The target is a YtxH domain-containing protein from Bacteroidales, possibly a single domain of it.

Target sequence: MENNNDPRVHIYANLDNVQDDLEKAAKERKDEIKQEAKDEINSLKDGVKDLKNEAKDSYKDYKDMKNDSDDPLAKEKISTAKEASKVVEKGIEHDYNQTKAQIEEEADRRINSIDQMLDNSK

Starting minibinder sequence: MKKFEFLVKFLSKYEGTDDKDTLDFIEYLLNYFLSYYDEDDLDDEDEKNDYKFLKSYLKEVKKKR

A model of the two together, with the target as the first chain:
């Protein structure tokens, strides 16, 4: 239970006199949230690049193996593997876009919450 | 005007909140303004009391996160 020395008993000043410090702190926090989202998306981009390269390398290895084989269906199997590799890369890109949108939405939600708190103090 | 009077008044609207976004910003604000001052640099007893209250508030916010 709080004692009788609650500092809030001293609140009687006009908030307009100190608004600038709060707005500065809020701006710096919003900039941090934006930068964190940007950094997270950039890290995600690096992972996407690696996954796409793995898909391309897997197809290339399969193609080289089939070209060295006596398989009479090698050409058709290479064509099928190429289309499968394209589907994998499209899925990676789709997952990236979904995750990026989630990161951006979370950042926007946090920023809007800060803006609402500042608006409610006026 | 007292150094912390504005911050105490601003944060009083959100006392008791469990909202994670609100708690996150409150913690940021408390760290931002409290790290700017040392208690020993406060000559006014009311400012010292506000500082102590805000430090206690920061501890409660950290428990909820």
């Amino acid at each position: 239970m709080e004692n009788n020395n609650d500092p809030r008993v001293h609140i009687y000043a006009n908030l307009d006199n100190v608004q600038d410090d709060l707005e500065k702190a809020a701006k710096e926090r919003k900039d941090e949230i934006k930068q964190e989202a940007k950094d997270e998306i950039n890290s995600l981009k690096d992972g996407v690049k690696d996954l796409k390269n793995e898909a391309k390398d897997s197809y290339k290895d399969y193609k080289d193996m089939k070209n060295d084989s006596d398989d009479p269906l090698a050409k058709e199997k290479i064509s099928t593997a190429k289309e499968a590799s394209k589907v994998v890369e499209k899925g990676i890109e789709h997952d990236y876009n979904q995750t990026k949108a989630q990161i951006e939405e979370e950042a926007d939600r946090r920023i809007n919450s800060i803006d609402q708190m500042l608006d409610n103090s006026k | 005007m007292k150094k912390f009077e504005f911050l105490v008044k601003f944060l009083s609207k959100y006392e008791g909140t469990d909202d994670k976004d609100t708690l996150d910003f409150i913690e940021y604000l408390l760290n931002y303004f409290l790290s700017y001052y040392d208690e020993d640099d406060l000559d006014d007893e009311d400012e010292k009391n506000d500082y102590k209250f805000l430090k206690s508030y920061l501890k409660e916010v950290k428990k909820k996160r």

All structures and binding changes here are computed by a prediction model rather than measured in the lab.

## Mutant 1: Asp46→Tyr and Phe53→Asn

Asp46 and Phe53 sit in the binder's third helix, and neither holds a lasting contact with the target. Computed binding is about level, so the starting design remains the running best. The pose shifts, but neither new residue engages the target, which probably explains why such different chemistry matters so little.

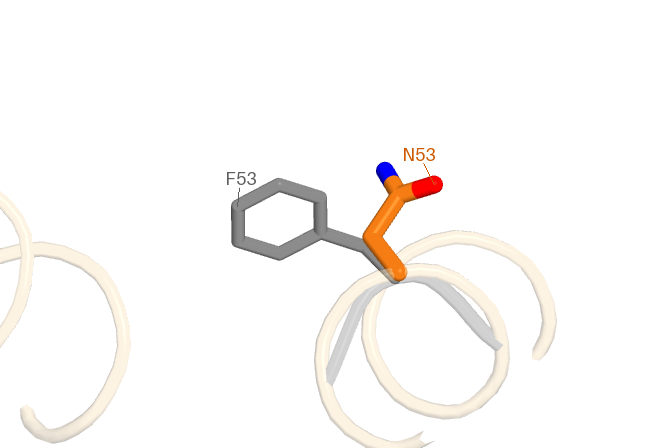
Phe53→Asn, with the old side chain gray and the new one orange; target residues, blue in other close-ups, are too distant to appear. Each close-up shows one of several predicted models, with close polar atoms joined by dashes; only those that persist from model to model count as bonds in the text.

## Mutant 2: Lys3→Gln and Tyr37→Phe

Binder Lys3, in the first helix, and Tyr37, in a loop, both lack a regular partner on the target. Computed binding goes up, and both swaps enter the running best. In a shifted pose, Gln3 grazes target Val18 and Phe37 rests against target Tyr12. Shedding a charge and a hydroxyl may ease the approach to these largely nonpolar side chains, though neither swap can be credited alone.

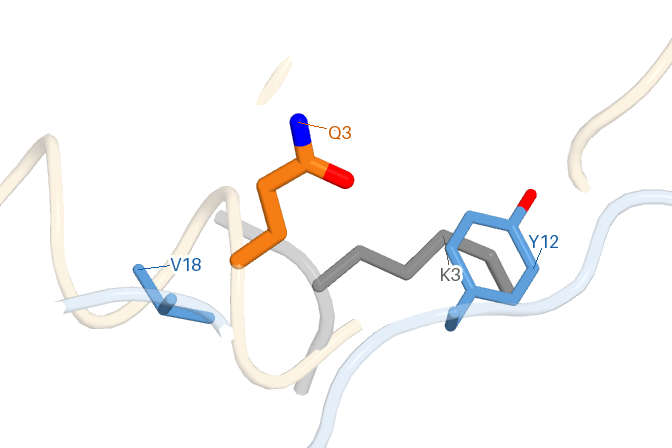
Lys3→Gln near target Tyr12 and Val18, with the old binder overlaid on the new pose.

## Mutant 3: Leu29→Phe and Glu47→His

Leu29, in the binder's second helix, lies against target Leu22, while Glu47, in the third, has no consistent contact. The mutant comes out behind in the prediction and is dropped. Phe29 reaches target Asp21, Leu22 and Ala25, and His47 stays uninvolved, but binder Phe33 loses target Asp21. The larger ring may crowd its neighbor, so touching more of the target need not mean a better fit.

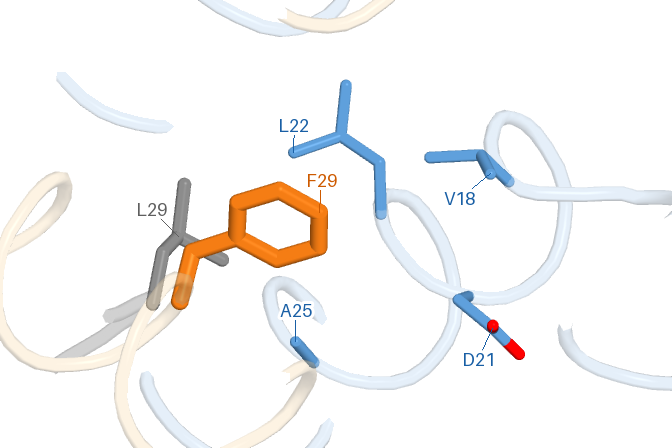
Leu29→Phe among target Val18, Asp21, Leu22 and Ala25.

## Mutant 4: Tyr14→Trp and Tyr28→Asn

Tyr14, in the binder's first helix, touches target Met117 and hydrogen bonds to Asn120. Tyr28, in the second, covers target Ala25 and Arg29. Predicted binding hardly moves, and the running best stands. The pose, however, is different: Trp14 meets target Lys77, Thr80 and Ala81, and Asn28 brushes target Ser58. The tie therefore says little about whether the original site tolerates these swaps.

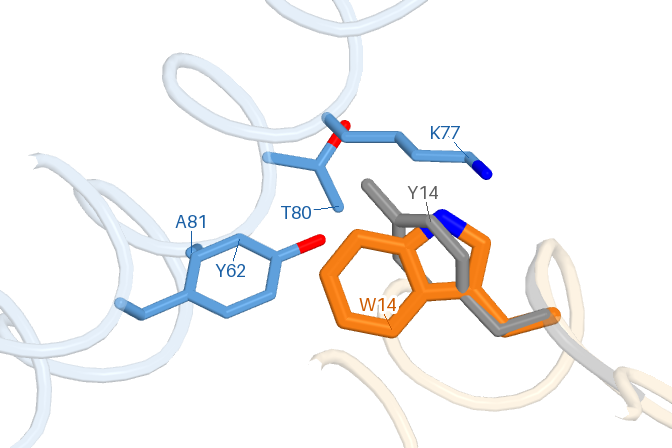
Tyr14→Trp with target Tyr62, Lys77, Thr80 and Ala81, the old binder overlaid on the new pose.

## Mutant 5: Phe6→Val and Tyr14→Asn

In the binder's first helix, Phe6 leans on target Val18 and Leu22, and Tyr14 engages target Met117 and Asn120. Computed binding goes down sharply, and neither swap is kept. The model cannot place the binder reliably. Removing both rings probably strips too much nonpolar surface from this helix, although their separate shares are unknown.

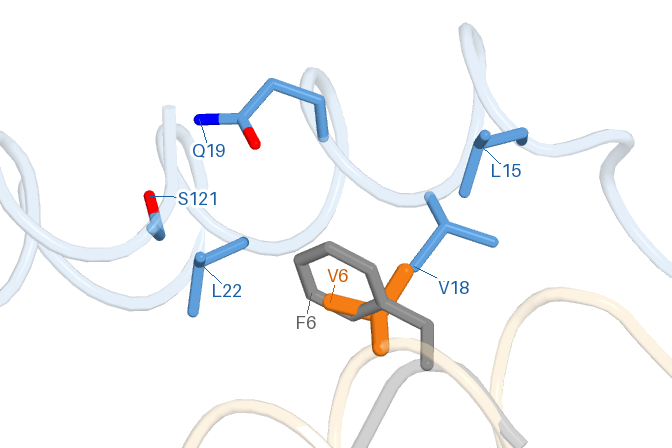
Phe6→Val, overlaid on the earlier pose, with target Leu15, Val18, Gln19, Leu22 and Ser121.

## Mutant 6: Lys2→Asp and Asp21→Tyr

Lys2, in the binder's opening loop, touches target Asn14. Binder Asp21, in the second helix, forms a salt bridge with target Arg109 and contacts Arg110. The pair is computed to be favorable and joins the running best.

Tyr21 lies along target Glu106, Arg109 and Arg110 and hydrogen bonds to Glu106. Asp2 touches target Arg8 but sits near the like charge of target Asp6. The pose also shifts, letting binder Gln3 bond to the backbone of target Val18. Tyrosine plausibly suits long charged side chains, offering a ring for their stems and a hydroxyl for their tips, but either swap could be responsible.

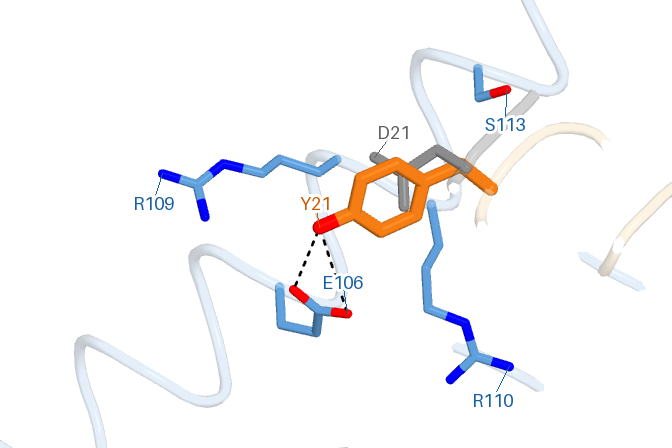
Asp21→Tyr beside target Glu106, Arg109, Arg110 and Ser113.

## Mutant 7: Lys13→Met and Tyr14→Asn

In the first helix, binder Lys13 hydrogen bonds to the backbone of target Asn120, and Tyr14 rests on target Met117. These swaps are expected to hurt badly and are discarded. No dependable pose emerges. Methionine cannot donate lysine's hydrogen bond, and asparagine offers little nonpolar cover. Tyr14→Asn also appears in mutant 5, which makes it a suspect without isolating it.

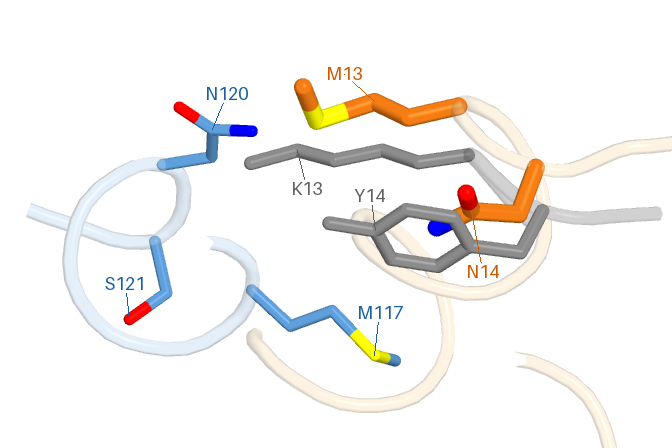
Lys13→Met and Tyr14→Asn, overlaid on the earlier pose, with target Met117, Asn120 and Ser121.

## Mutant 8: Phe25→Met and Phe33→Gly

Both rings belong to the binder's second helix. Phe25 nestles among target Ala26, Arg29, Ile114, Met117 and Leu118, and Phe33 meets target Leu15, Asp21 and Leu22. The mutant comes out far behind in the prediction, leaving the running best unchanged. Its placement is uncertain. Lost packing is a likely cause, and glycine may also loosen the helix.

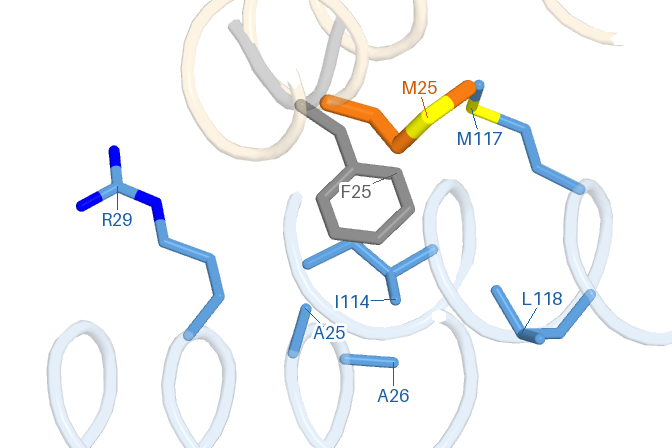
Phe25→Met, overlaid on the earlier pose, with target Ala25, Ala26, Arg29, Ile114, Met117 and Leu118.

## Mutant 9: Phe10→Tyr

Phe10, in the binder's first helix, contacts target Leu22, Met117 and Ser121. Computed binding is essentially unchanged, so phenylalanine stays. Tyr10 still meets target Leu22 and Ser121 and hydrogen bonds to the Met117 backbone, while binder Phe25 and Tyr36 lose some packing. The new bond may merely offset those losses and the cost of burying a hydroxyl.

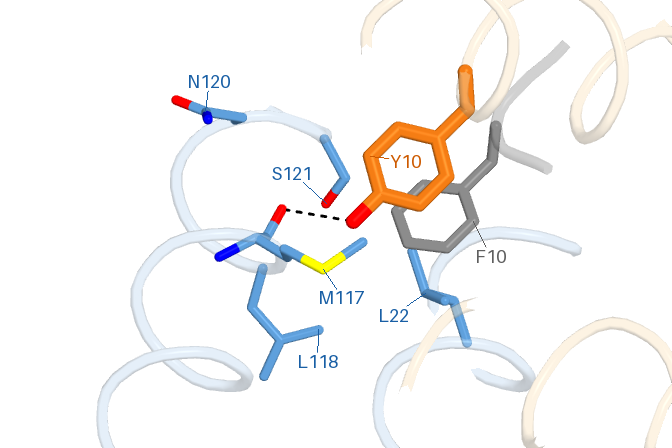
Phe10→Tyr with target Leu22, Met117, Leu118, Asn120 and Ser121.

## Mutant 10: Thr22→Ile and Phe25→Met

Binder Thr22 touches target Met117, and Phe25, a turn further along, spans the target helices bearing Ala26 and Ile114. The combination is computed to be strongly unfavorable and is set aside. There is no trustworthy pose to inspect. Flexible methionine may replace the flat ring poorly, consistent with mutant 8, but in both cases a second swap clouds the cause.

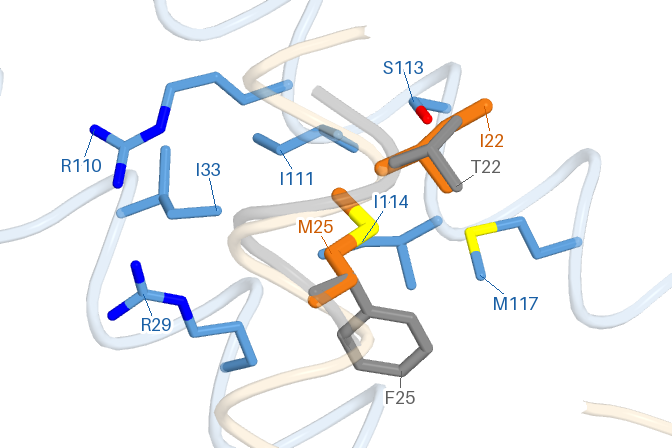
Phe25→Met and Thr22→Ile, overlaid on the earlier pose, with target Arg29, Ile33, Arg110, Ile111, Ser113, Ile114 and Met117.

## Mutant 11: Asp24→Pro

Asp24, in the binder's second helix, forms salt bridges with target Arg29 and Arg110. Computed binding goes down steeply, and aspartate is retained. The model settles on no clear arrangement. Proline removes the negative charge and also disrupts helical hydrogen bonding, so the damage could be electrostatic, structural or both.

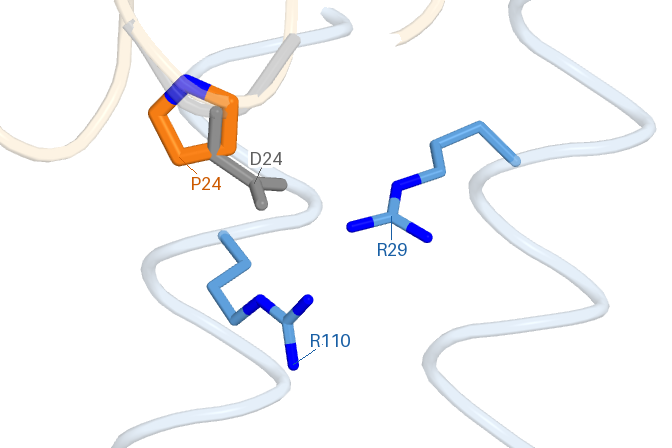
Asp24→Pro, overlaid on the earlier pose, with target Arg29 and Arg110.

## Mutant 12: Ile26→Met

Ile26, also in the binder's second helix, sits against target Met117. The prediction is roughly a tie, and the swap is not adopted. Met26 only skims that same residue, which suggests that close packing from this position contributes little.

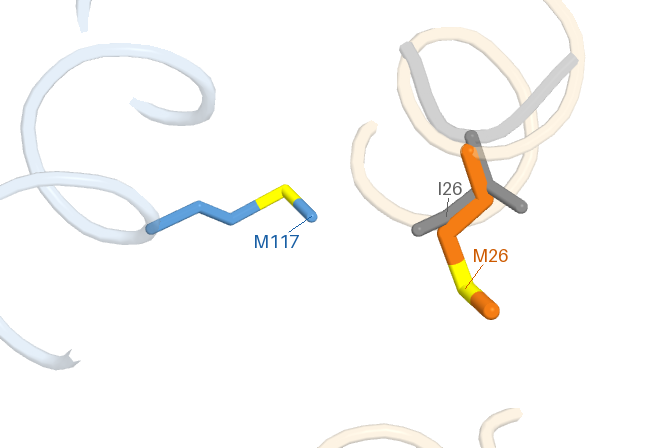
Ile26→Met next to target Met117.

## Mutant 13: Phe33→Leu

Binder Phe33, late in the second helix, contacts target Leu15, Asp21 and Leu22. This mutant comes out ahead in the prediction and becomes the running best. Leu33 keeps target Leu15 and Asp21, while binder Phe6 regains target Leu22 and Gln3 hydrogen bonds to the side chain and backbone of target Gln19. Some contacts lapse, including binder Lys20's salt bridge to target Glu106. A smaller side chain that is still hydrophobic and helix-friendly may let the first helix seat better.

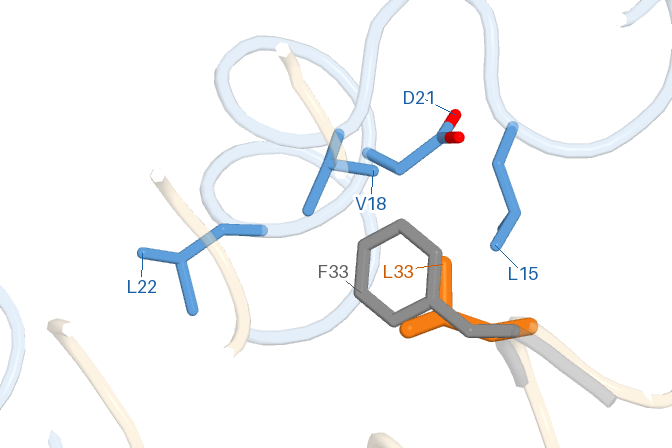
Phe33→Leu among target Leu15, Val18, Asp21 and Leu22.

## Mutant 14: Phe25→Thr

Binder Phe25 now touches Leu22, Ala25, Ala26 and Arg29 on one target helix, and Ile114 and Met117 on the other. The swap is expected to hurt severely, so the ring stays. Thr25 reaches only target Ile114 and Met117, and binder Gln3 loses its bonds to target Gln19. Threonine seems too short to bridge the helices, and this time the effect belongs to position 25 alone.

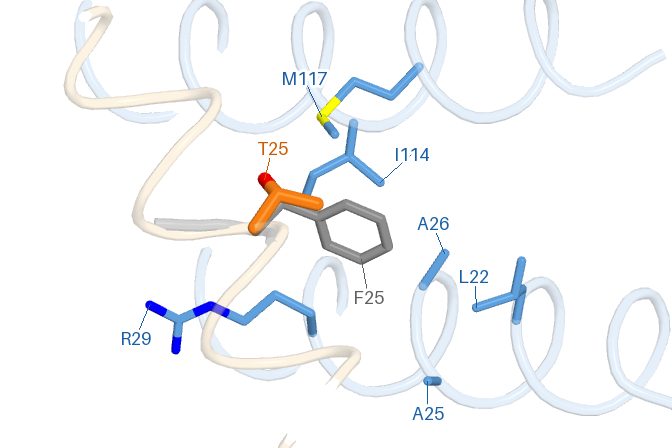
Phe25→Thr with target Leu22, Ala25, Ala26, Arg29, Ile114 and Met117.

## Mutant 15: Phe10→Arg and Asp24→Asn

Binder Phe10 lies on target Leu22, Met117 and Ser121, while Asp24 pairs with target Arg29 and Arg110. Computed binding goes down a long way, and the running best holds. No convincing complex is predicted. Arginine would bring charge to a mostly greasy patch, and asparagine would remove it where the target offers partners; either could explain the loss.

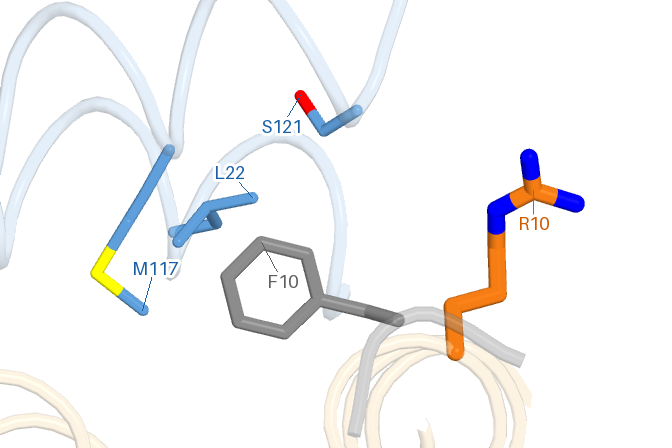
Phe10→Arg, overlaid on the earlier pose, with target Leu22, Met117 and Ser121.

## Mutant 16: Tyr32→Arg and Leu33→Pro

In the binder's second helix, Tyr32 covers target Asp21 and Ala25, and Leu33 meets target Leu15 and Asp21. The pair is computed to be highly unfavorable and is not carried forward. Arg32 keeps target Ala25 and gains a salt bridge to Glu28, but Pro33 disengages. The pose shifts, and binder Gln3 loses contacts along target Asp16 to Val18. Proline may distort the helix by more than a salt bridge can repay.

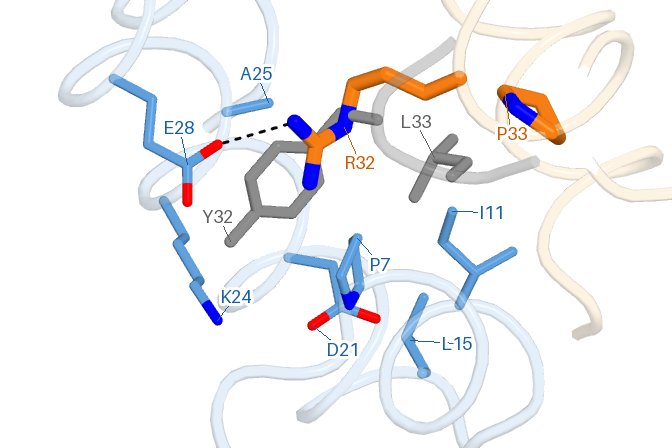
Tyr32→Arg and Leu33→Pro with target Pro7, Ile11, Leu15, Asp21, Lys24, Ala25 and Glu28.

## Mutant 17: Tyr14→Gly and Tyr32→Lys

Binder Tyr14 contacts target Met117 and bonds to Asn120, while Tyr32 rests on target Asp21 and Ala25. The mutant falls far behind in the prediction and is dropped. Its position on the target is unresolved. Losing aromatic packing on both binder helices is a plausible reason, perhaps compounded by glycine's flexibility.

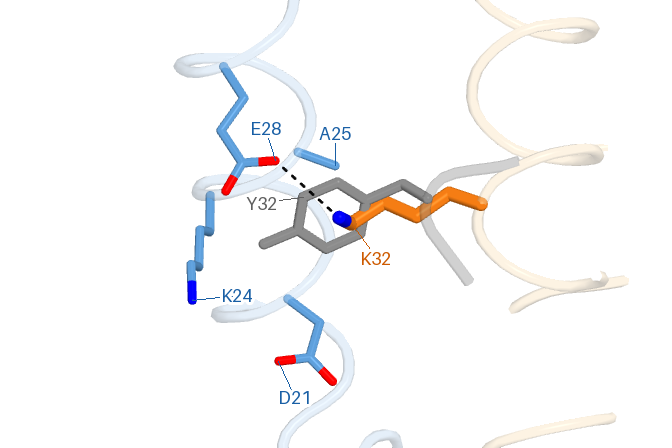
Tyr32→Lys with target Asp21, Lys24, Ala25 and Glu28.

## Mutant 18: Tyr32→Phe

This swap removes only the hydroxyl from binder Tyr32, which lies over target Asp21 and Ala25. Computed binding holds about steady, and tyrosine remains. Phe32 keeps those partners and also touches target Lys24, suggesting that the hydroxyl is dispensable.

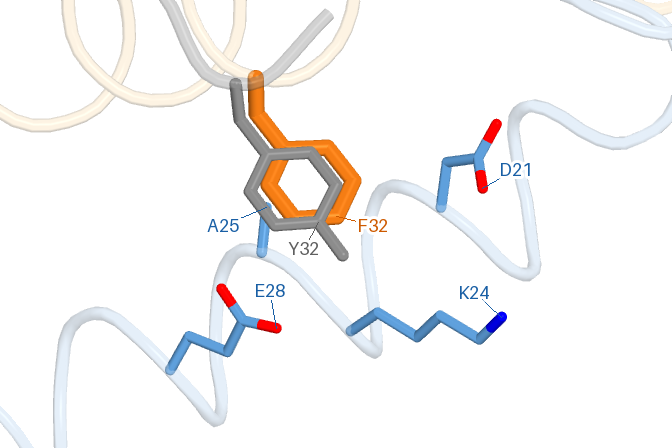
Tyr32→Phe with target Asp21, Lys24, Ala25 and Glu28.

## The overall best and what the target wants

The best design is mutant 13, which carries Lys2→Asp, Lys3→Gln, Asp21→Tyr, Phe33→Leu and Tyr37→Phe. It comes out far ahead of the start in the prediction, with a confidently modelled interface.

Final sequence: MDQFEFLVKFLSKYEGTDDKYTLDFIEYLLNYLLSYFDEDDLDDEDEKNDYKFLKSYLKEVKKKR

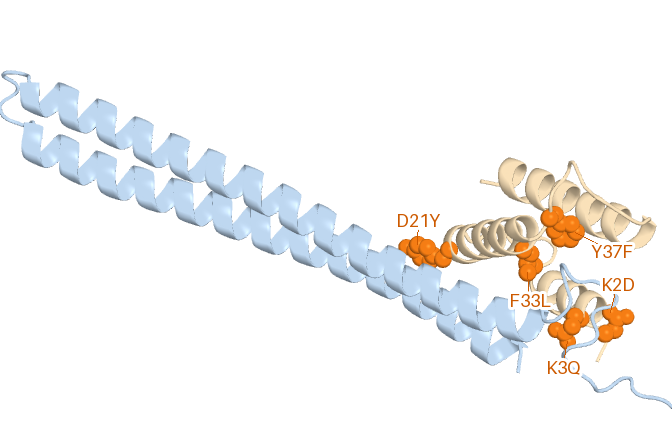
The whole final complex, with the target pale blue, the binder pale orange and side chains that differ from the start as orange spheres.

The predictions favor a hydrophobic face on the binder's first two helices, covering target Val18, Leu22, Ala25, Ile114 and Met117. Binder Phe25 has the clearest support as a bridge between the target's helices. Rings also appear preferred at binder positions 6, 10, 14 and 32, although that evidence comes from paired swaps; phenylalanine and tyrosine do about equally well at 10 and 32. Leucine is favored over phenylalanine at 33, and possibly at 29.

Around that core, the predictions favor designs with binder Asp24 between target Arg29 and Arg110, Tyr21 beside target Glu106, Gln3 bonding to target Gln19 and Lys13 reaching target Asn120, though these polar contacts are not tested in isolation. They disfavor proline in the second helix and a small residue at 25, and probably also glycine in the contact helices or a charge in the hydrophobic patch.